# Reshaping a minibinder along the strand edges of Rpo7

A tryptophan on a helix, next to the edge of a β-sheet, is the landmark of this site on Rpo7, a subunit of DNA-directed RNA polymerase from Thermoprotei. The binder was a 90-residue miniprotein.

Target sequence: MVYRLYRIRDVVRIPPEKFNKPLEEAAWEELRQSYEGMITKNLGIIVTVLDVKVDPQGKVIPGDGATYHKAEFTVLAFYPFIKEVVEGRINTVLAHGAFVDLGASDGFIYINQISDEKIDYDPTRPALILRESRRMLERGDAVRARVYNVAPLPGKGLRVQLTMRQPFLGKIEWIKKEIEKQKRS

Starting binder: DHNYEILEVTEVPSLVLQAALRALRLAQEAAGSAAVVLYEMRSGDTRYKTRAEKLGDIYKVRARKIRGGEVERYVMIVKDNRIVRLYKVN

Folding the sequences together gives this model.
């Protein structure tokens, strides 16, 4: 589970050029400008602002033509927490691992976190090739992985580190085949 | 910097959100007033059943995550092609 809804209380500034529209619409626009794409330590990446409720009693500050209102709103945030199982698609394959598209940010699986097998890198495809099974990991592959480290990188998103070296993790096609083999035994 | 206060937190499974958005797009493509679209997707032992409905100038999408005997329910409200509410139903 990589998305969360946070109910938040903050103050929103409504500029004079937005006085001609409904207050909650203006507030929603301002909160989106302030919060969308914001990289936060505690919430992760803010995807969108929802469900805005605004106190109609605004305050003014001398020298500022805007009004300041208390607001309650919901943000949809993306932050894969440590130990969470996530699913995504491979978007880039490198000699030392692969990037996984997790939505608002990428995760990275180091080559030693993919499998116990020795892995060859084919730079022409590109692909990572598991030497014994001849299984391949390529761009577009659906994978299931566990988060073992997450850190915000200001201005660059999240640094999310993933592993597939646990039961029921890996390329989805591999997991399905393994379950089928267990049913036949 | 913002001095915000967190009041509540609710988790939303990514496949619930994905299923709800697909149902919404199908309802929008149907172009009918009061159109109701049903959409289902499956991932392993989990089914995601969604119902998208146009109600005047909004779309209301009800999504269910079903695994075993357990059901989680979510509602997404869309106006002017933007999500304006998203919440879990107890």
């Amino acid at each position: 589970m990589v998305y969360r809804l946070y109910r938040i209380r903050d103050v929103v500034r409504i500029p004079p050029e937005k006085f001609n529209k409904p207050l909650e619409e203006a507030a929603w626009e301002e909160l989106r400008q302030s919060y969308e794409g914001m990289i936060t330590k505690n919430l992760g990446i803010i995807v969108t602002v929802l469900d805005v409720k605004v106190d109609p009693q605004g305050k003014v500050i001398p020298g500022d033509g805007a009004t300041y209102h208390k607001a309650e709103f919901t943000v949809l945030a993306f932050y894969p927490f440590i130990k969470e199982v996530v699913e995504g698609r491979i978007n880039t394959v490198l000699a030392h691992g692969a990037f996984v598209d997790l939505g608002a940010s990428d995760g990275f699986i180091y080559i030693n976190q993919i499998s116990d097998e020795k892995i060859d890198y084919d730079p022409t495809r590109p692909a990572l090739i598991l030497r014994e099974s001849r299984r391949m990991l390529e761009r577009g592959d659906a994978v299931r992985a566990r988060v073992y480290n997450v850190a915000p990188l200001p201005g660059k998103g999240l640094r999310v580190q993933l592993t597939m070296r646990q039961p029921f993790l890996g390329k989805i096609e591999w997991i399905k085949k393994e379950i089928e083999k267990q049913k036949r035994s | 910097d913002h001095n915000y206060e967190i009041l509540e937190v609710t988790e939303v499974p990514s496949l619930v959100l994905q299923a709800a958005l697909r149902a919404l797009r199908l309802a929008q493509e149907a172009a009918g007033s009061a159109a109701v679209v049903l959409y289902e997707m499956r991932s392993g032992d989990t089914r995601y059943k969604t119902r998208a409905e146009k109600l005047g100038d909004i779309y209301k999408v009800r999504a269910r995550k079903i695994r075993g005997g357990e059901v989680e329910r979510y509602v997404m409200i869309v106006k002017d092609n933007r999500i304006v509410r998203l919440y879990k139903v107890n």

At the start, the binder's first strand paired backbone to backbone with the target from Y3 to R9. Its sixth strand paired with target D51, near that tryptophan, W28. Nothing was measured in the lab; structures and effects alike came from computer prediction. All changes were in the binder, and each variant was compared with the parent sequence, the best design up to that point.

## 1. H2R and Y4V

In the binder's opening loop, H2 hydrogen-bonded to target D10 and rested on Y35 and M38, while Y4 lay against target I8, D10, Y35 and L43. Predicted affinity was essentially unchanged, and the parent sequence stayed. The arginine formed a salt bridge with target D10 and a hydrogen bond to Y35, while the valine retained only I8. Polar gains may have offset lost packing, or neither mattered much.

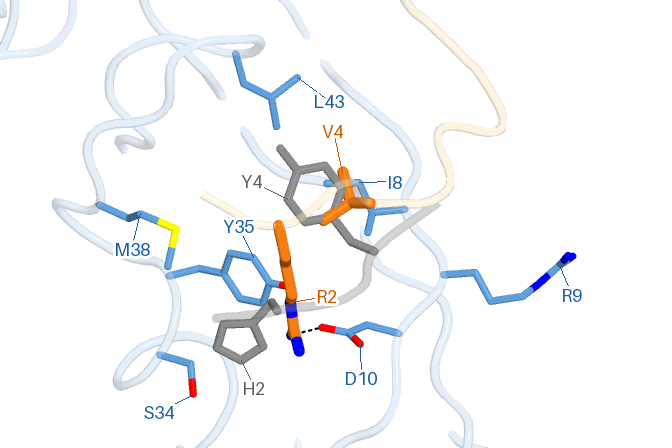
H2R and Y4V near target I8, D10, Y35, M38 and L43, with old side chains gray, new ones orange and target residues blue. The close-ups each come from a single predicted structure, whose polar contacts are dashed; the text goes by what most predictions agree on, which may be fewer bonds.

## 2. L17K and S43D

Binder L17, in the first helix, grazed target L76, and S43, in the second strand, grazed target E87. The pair decreased predicted affinity and was dropped. The lysine lay against target Y3 and L76, and the aspartate made faint contact with target R144. Bringing charge to a hydrophobic patch may have cost more than the extra packing returned.

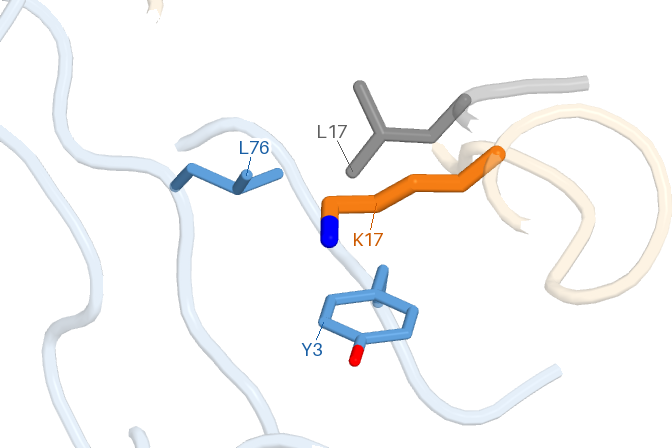
L17K beside target Y3 and L76.

## 3. H2N, I83G and R85K

Besides H2, with its hydrogen bond to target D10, this variant altered the sixth strand, where I83 sat against target L50 and R85 formed a salt bridge with target D51. Predicted affinity decreased sharply, and the variant was discarded. No reliable binding arrangement emerged. Glycine is a plausible culprit because it tends to destabilize strands, but the three changes could not be separated.

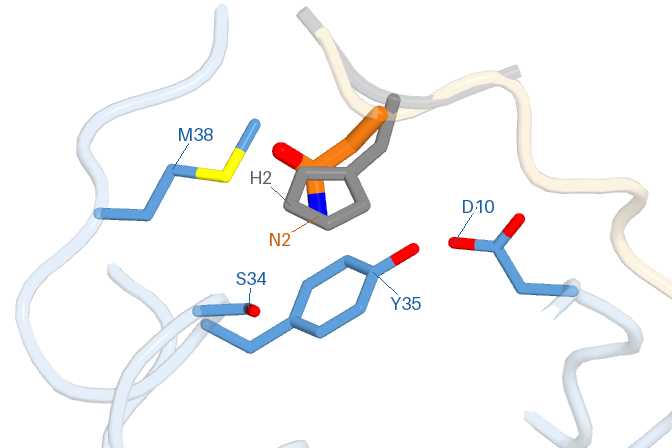
H2N with target D10, S34, Y35 and M38.

## 4. N3H, L17W and L86I

Binder N3 brushed target R9 and D10, L17 brushed target L76, and L86 leaned on target L5. A large decrease in predicted affinity ruled this variant out. The model could not place the binder with confidence. Tryptophan's bulk or isoleucine's branching close to the backbone might have disturbed the fit around target L5 and L76.

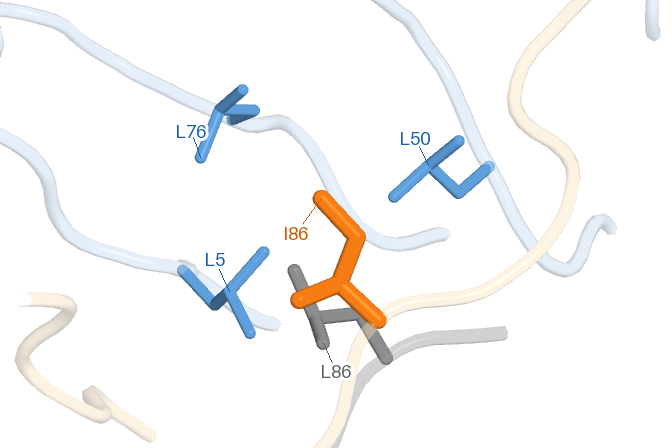
L86I among target L5, L50 and L76.

## 5. R42Q and I83A

R42, in the binder's second strand, had no consistent target contact, whereas I83 rested on target L50. Predicted affinity increased, making this variant the parent sequence. The glutamine also stayed clear of the target, and the alanine only skimmed target W28, V49 and L50. Binder E11 lost its packing against target R4. The contacts did not explain the gain, although removing isoleucine could have relieved a slight strain.

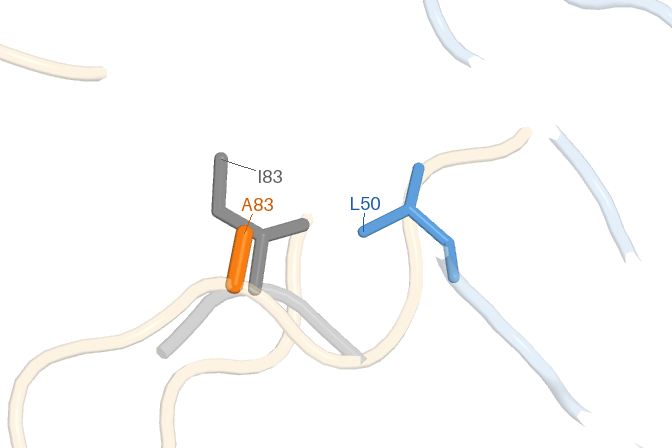
I83A next to target L50.

## 6. Y4V, I6Y and R85Y

Binder Y4 covered target I8, D10, Y35 and L43, I6 met target Y6, and R85 was salt-bridged to target D51. Together these changes brought a steep decrease in predicted affinity and were rejected. The complex had no dependable geometry. Since Y4V had been tolerated in variant 1, suspicion fell more on the new tyrosines, each adding a bulky ring to a pairing strand.

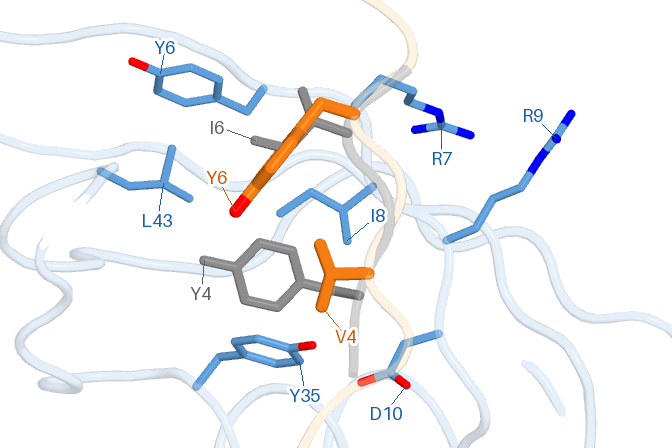
Y4V and I6Y near target Y6, I8, D10, Y35 and L43.

## 7. H2L, E11A and S43R

In this parent sequence, H2 lay against target S34, Y35 and M38. E11 touched target M1 and formed a salt bridge with R4, and S43 just reached target E87. Predicted affinity decreased, so none of the three was kept. The leucine retained target Y35 and M38, the alanine retained M1, and binder V12 gained packing on target Y3. However, the salt bridge was gone and the new arginine approached target R89, so poorer charge matching was a reasonable explanation.

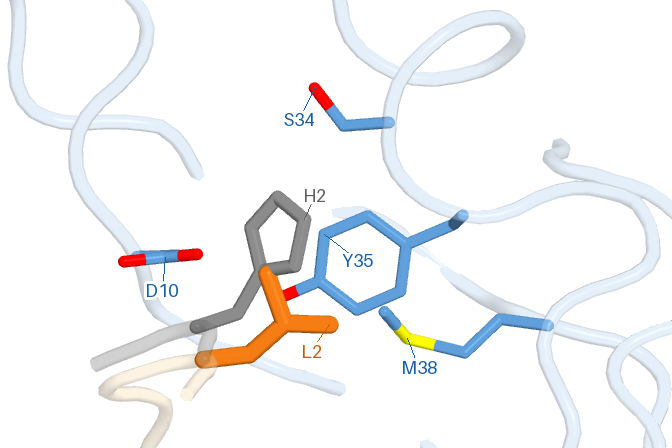
H2L with target D10, S34, Y35 and M38.

## 8. T10Y, R82E and L86Y

Binder T10 paired through its backbone with target L5, and both T10 and L86 pressed against that leucine. R82 lay on target W28, close to the like-charged R32, and formed a salt bridge with target E36. The result was a large decrease in predicted affinity, and the parent sequence stood. No trustworthy complex was found. Two tyrosines may have crowded target L5, while the glutamate would have swapped attraction to target E36 for repulsion.

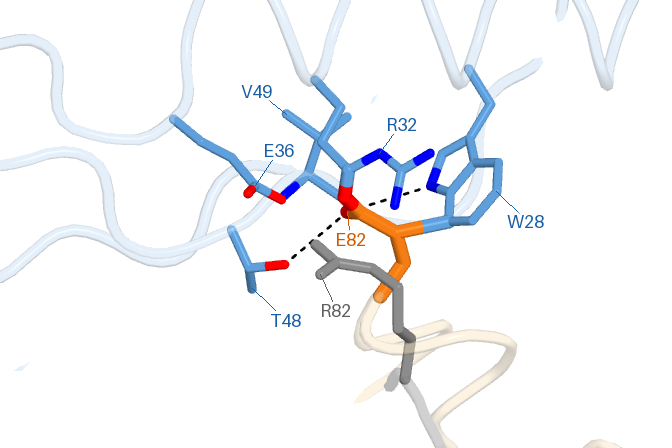
R82E near target W28, R32, E36, T48 and V49.

## 9. E70K and A83M

E70, in the binder's fifth strand, made no lasting target contact, and A83 lightly touched target W28, V49 and L50. This pair increased predicted affinity and was carried forward. The lysine stayed off the interface, while the methionine packed against target L50. Binder V84 lost its packing on target W28, and R85 lost its salt bridge to target D51. Flexible, unbranched methionine may have reached L50 without the strain suspected for isoleucine, though E70K could also have contributed.

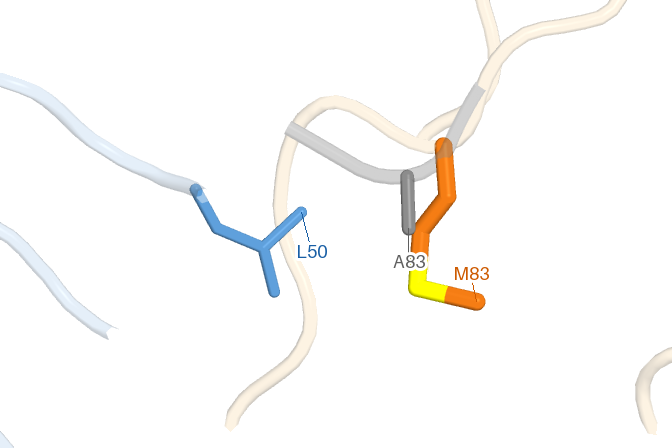
A83M beside target L50.

## 10. L26K and Y59F

Neither L26, in the binder's first helix, nor Y59, in its fourth strand, touched the target consistently. Predicted affinity decreased greatly, and both changes were abandoned. The replacements also remained off the interface, and binder V84 regained packing on target W28, so the contacts offered no explanation. Replacing a leucine with a charged residue, or removing a tyrosine hydroxyl, might have unsettled the binder's own fold.

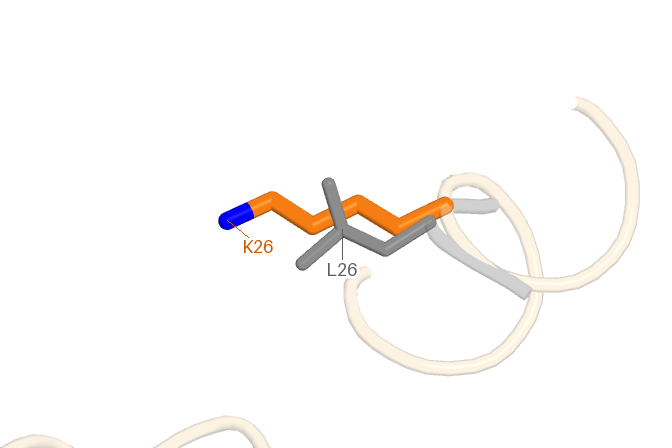
L26K with the old binder laid onto the new pose and no target residue near enough to draw.

## 11. Y74W, R85K and L86F

Y74, in the binder's fifth strand, had no persistent target contact. R85 now only grazed target L50 and D51, while L86 packed against target L5 and L76. An increase in predicted affinity made this the new parent sequence.

The tryptophan just reached target L5, the phenylalanine lay against it, and the lysine kept the arginine's light contacts. Binder V12 gained packing on target R4, and V84 on W28. Meanwhile, binder E11 lost its salt bridge to target R4, and S14 its packing on Y3. The aromatic rings may have enclosed target L5 better, with phenylalanine avoiding the hydroxyl tried in variant 8, but no single change could be credited. R85K, also present in variant 3, was evidently tolerable here.

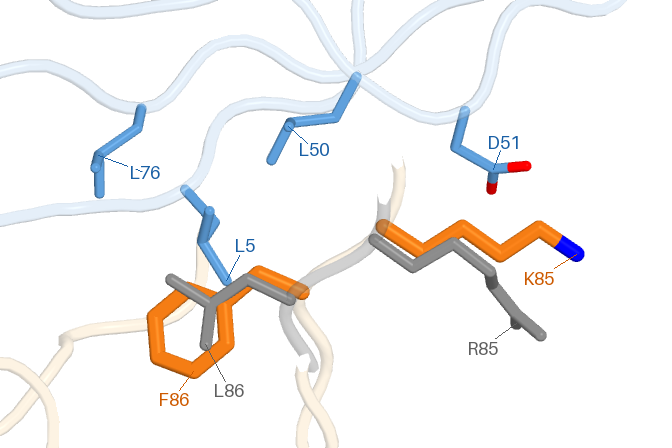
L86F and R85K with target L5, L50, D51 and L76.

## 12. I6F and E11R

On the binder's first strand, I6 contacted target Y6 and L43, while E11 by now only brushed target M1, Y3 and R4. Predicted affinity decreased with these changes, which were set aside. The phenylalanine kept target Y6 but lost L43. The arginine packed on target M1 but brought positive charge close to R4. Either the lost packing or the repulsion could have been responsible.

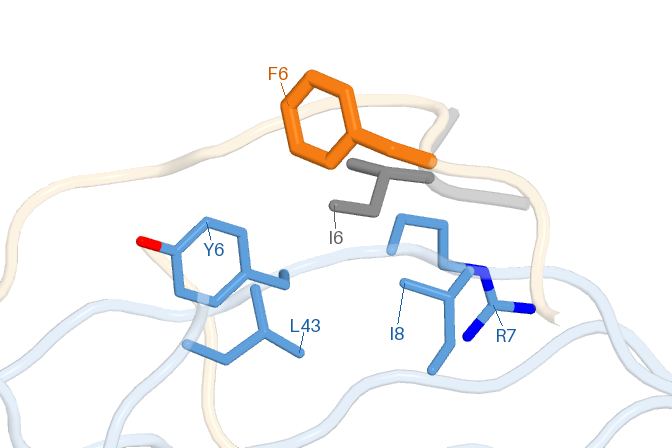
I6F near target Y6, R7, I8 and L43.

## 13. E5D and K65D

Binder E5 held target R9 through both a backbone hydrogen bond and a salt bridge, and K65, in the fourth strand, grazed target M1. There was no appreciable shift in predicted affinity, so the parent sequence was retained. The shorter D5 kept the backbone bond but lost the salt bridge, and D65 had no regular target contact. This suggested that the salt bridge contributed little.

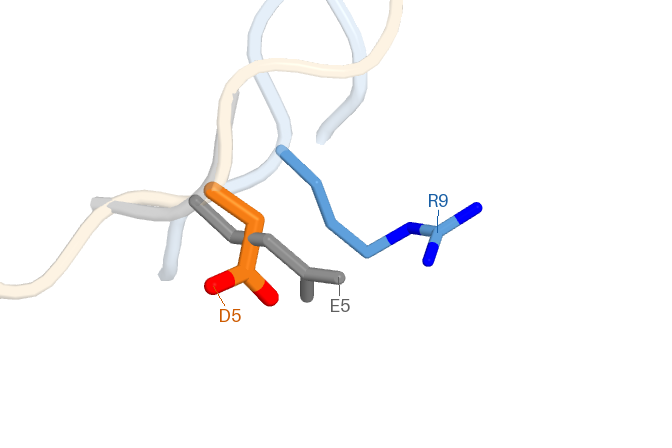
E5D beside target R9.

## 14. N3H and Y4L

In the binder's opening loop, N3 lightly touched target R9 and D10, and Y4 spanned target I8, D10, Y35 and L43. Predicted affinity held about level, and the changes were not adopted. The histidine made no steady contact, while the leucine kept target Y35 and L43. Binder H2 lost its hydrogen bond to target D10 and its packing on Y35, I6 lost target L43, and E5 gained packing on target R9. As in variant 1, this loop seemed able to rearrange at little cost.

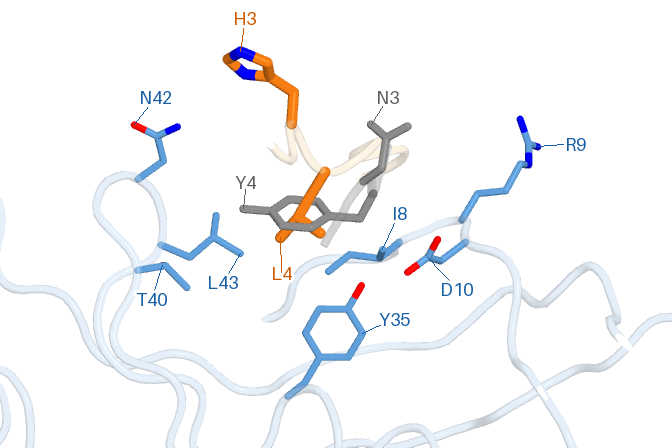
Y4L and N3H near target I8, R9, D10, Y35 and L43.

## 15. E8W and V12W

Binder E8 paired through its backbone with target R7. Just beyond the first strand, V12 paired with target Y3 and nestled against Y3, R4 and L5. Predicted affinity decreased drastically, and the parent sequence remained. The binder had no convincing placement. Tryptophan may have been too large for the valine's niche, disrupting the strand pairing, though E8W could have shared the blame.

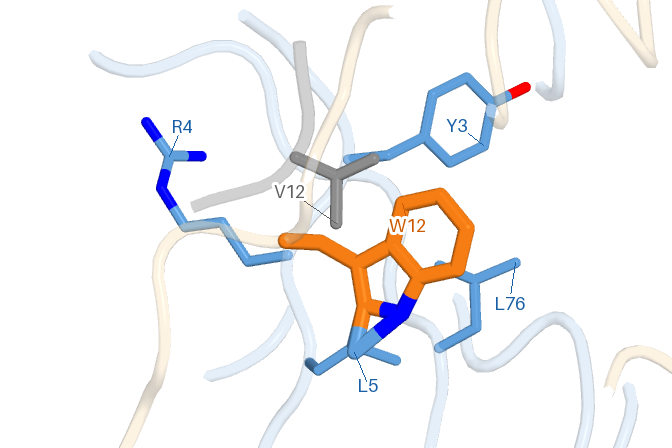
V12W among target Y3, R4, L5 and L76.

## What this target wants from a binder

The best design was variant 11, carrying R42Q, E70K, Y74W, I83M, R85K and L86F relative to the start. Its predicted affinity was far higher than the starting binder's, and its interface was modelled with confidence.

Final binder: DHNYEILEVTEVPSLVLQAALRALRLAQEAAGSAAVVLYEMQSGDTRYKTRAEKLGDIYKVRARKIRGGKVERWVMIVKDNRMVKFYKVN

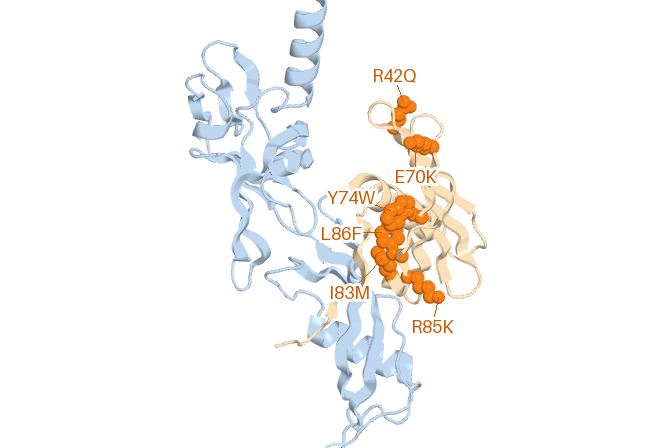
The final complex, with the target pale blue, the binder pale orange and side chains differing from the start as orange spheres.

The predictions favored preserving both backbone pairings: binder E5, L7, E8, T10 and V12 along target Y3 to R9, and binder V84 against target D51. Around these they favored mostly hydrophobic packing, with compact I6 and V12 along the first pairing, methionine at 83 on target L50, and phenylalanine at 86 on target L5, with W74 nearby. The long side chain of binder R82 lay on target W28 throughout the best designs. Binder positions 2 and 4 accepted some variety, and the salt bridges from positions 5, 11 and 85 appeared dispensable.

The predictions argued against large aromatic rings at binder positions 6, 8, 10 and 12, glycine at 83, glutamate at 82, and new positive charges near target R4, R89 or the Y3 and L76 patch. They also cautioned against altering binder L26 and Y59 together, despite their lack of target contacts. Because every variant combined changes, these preferences for individual positions remained inferences.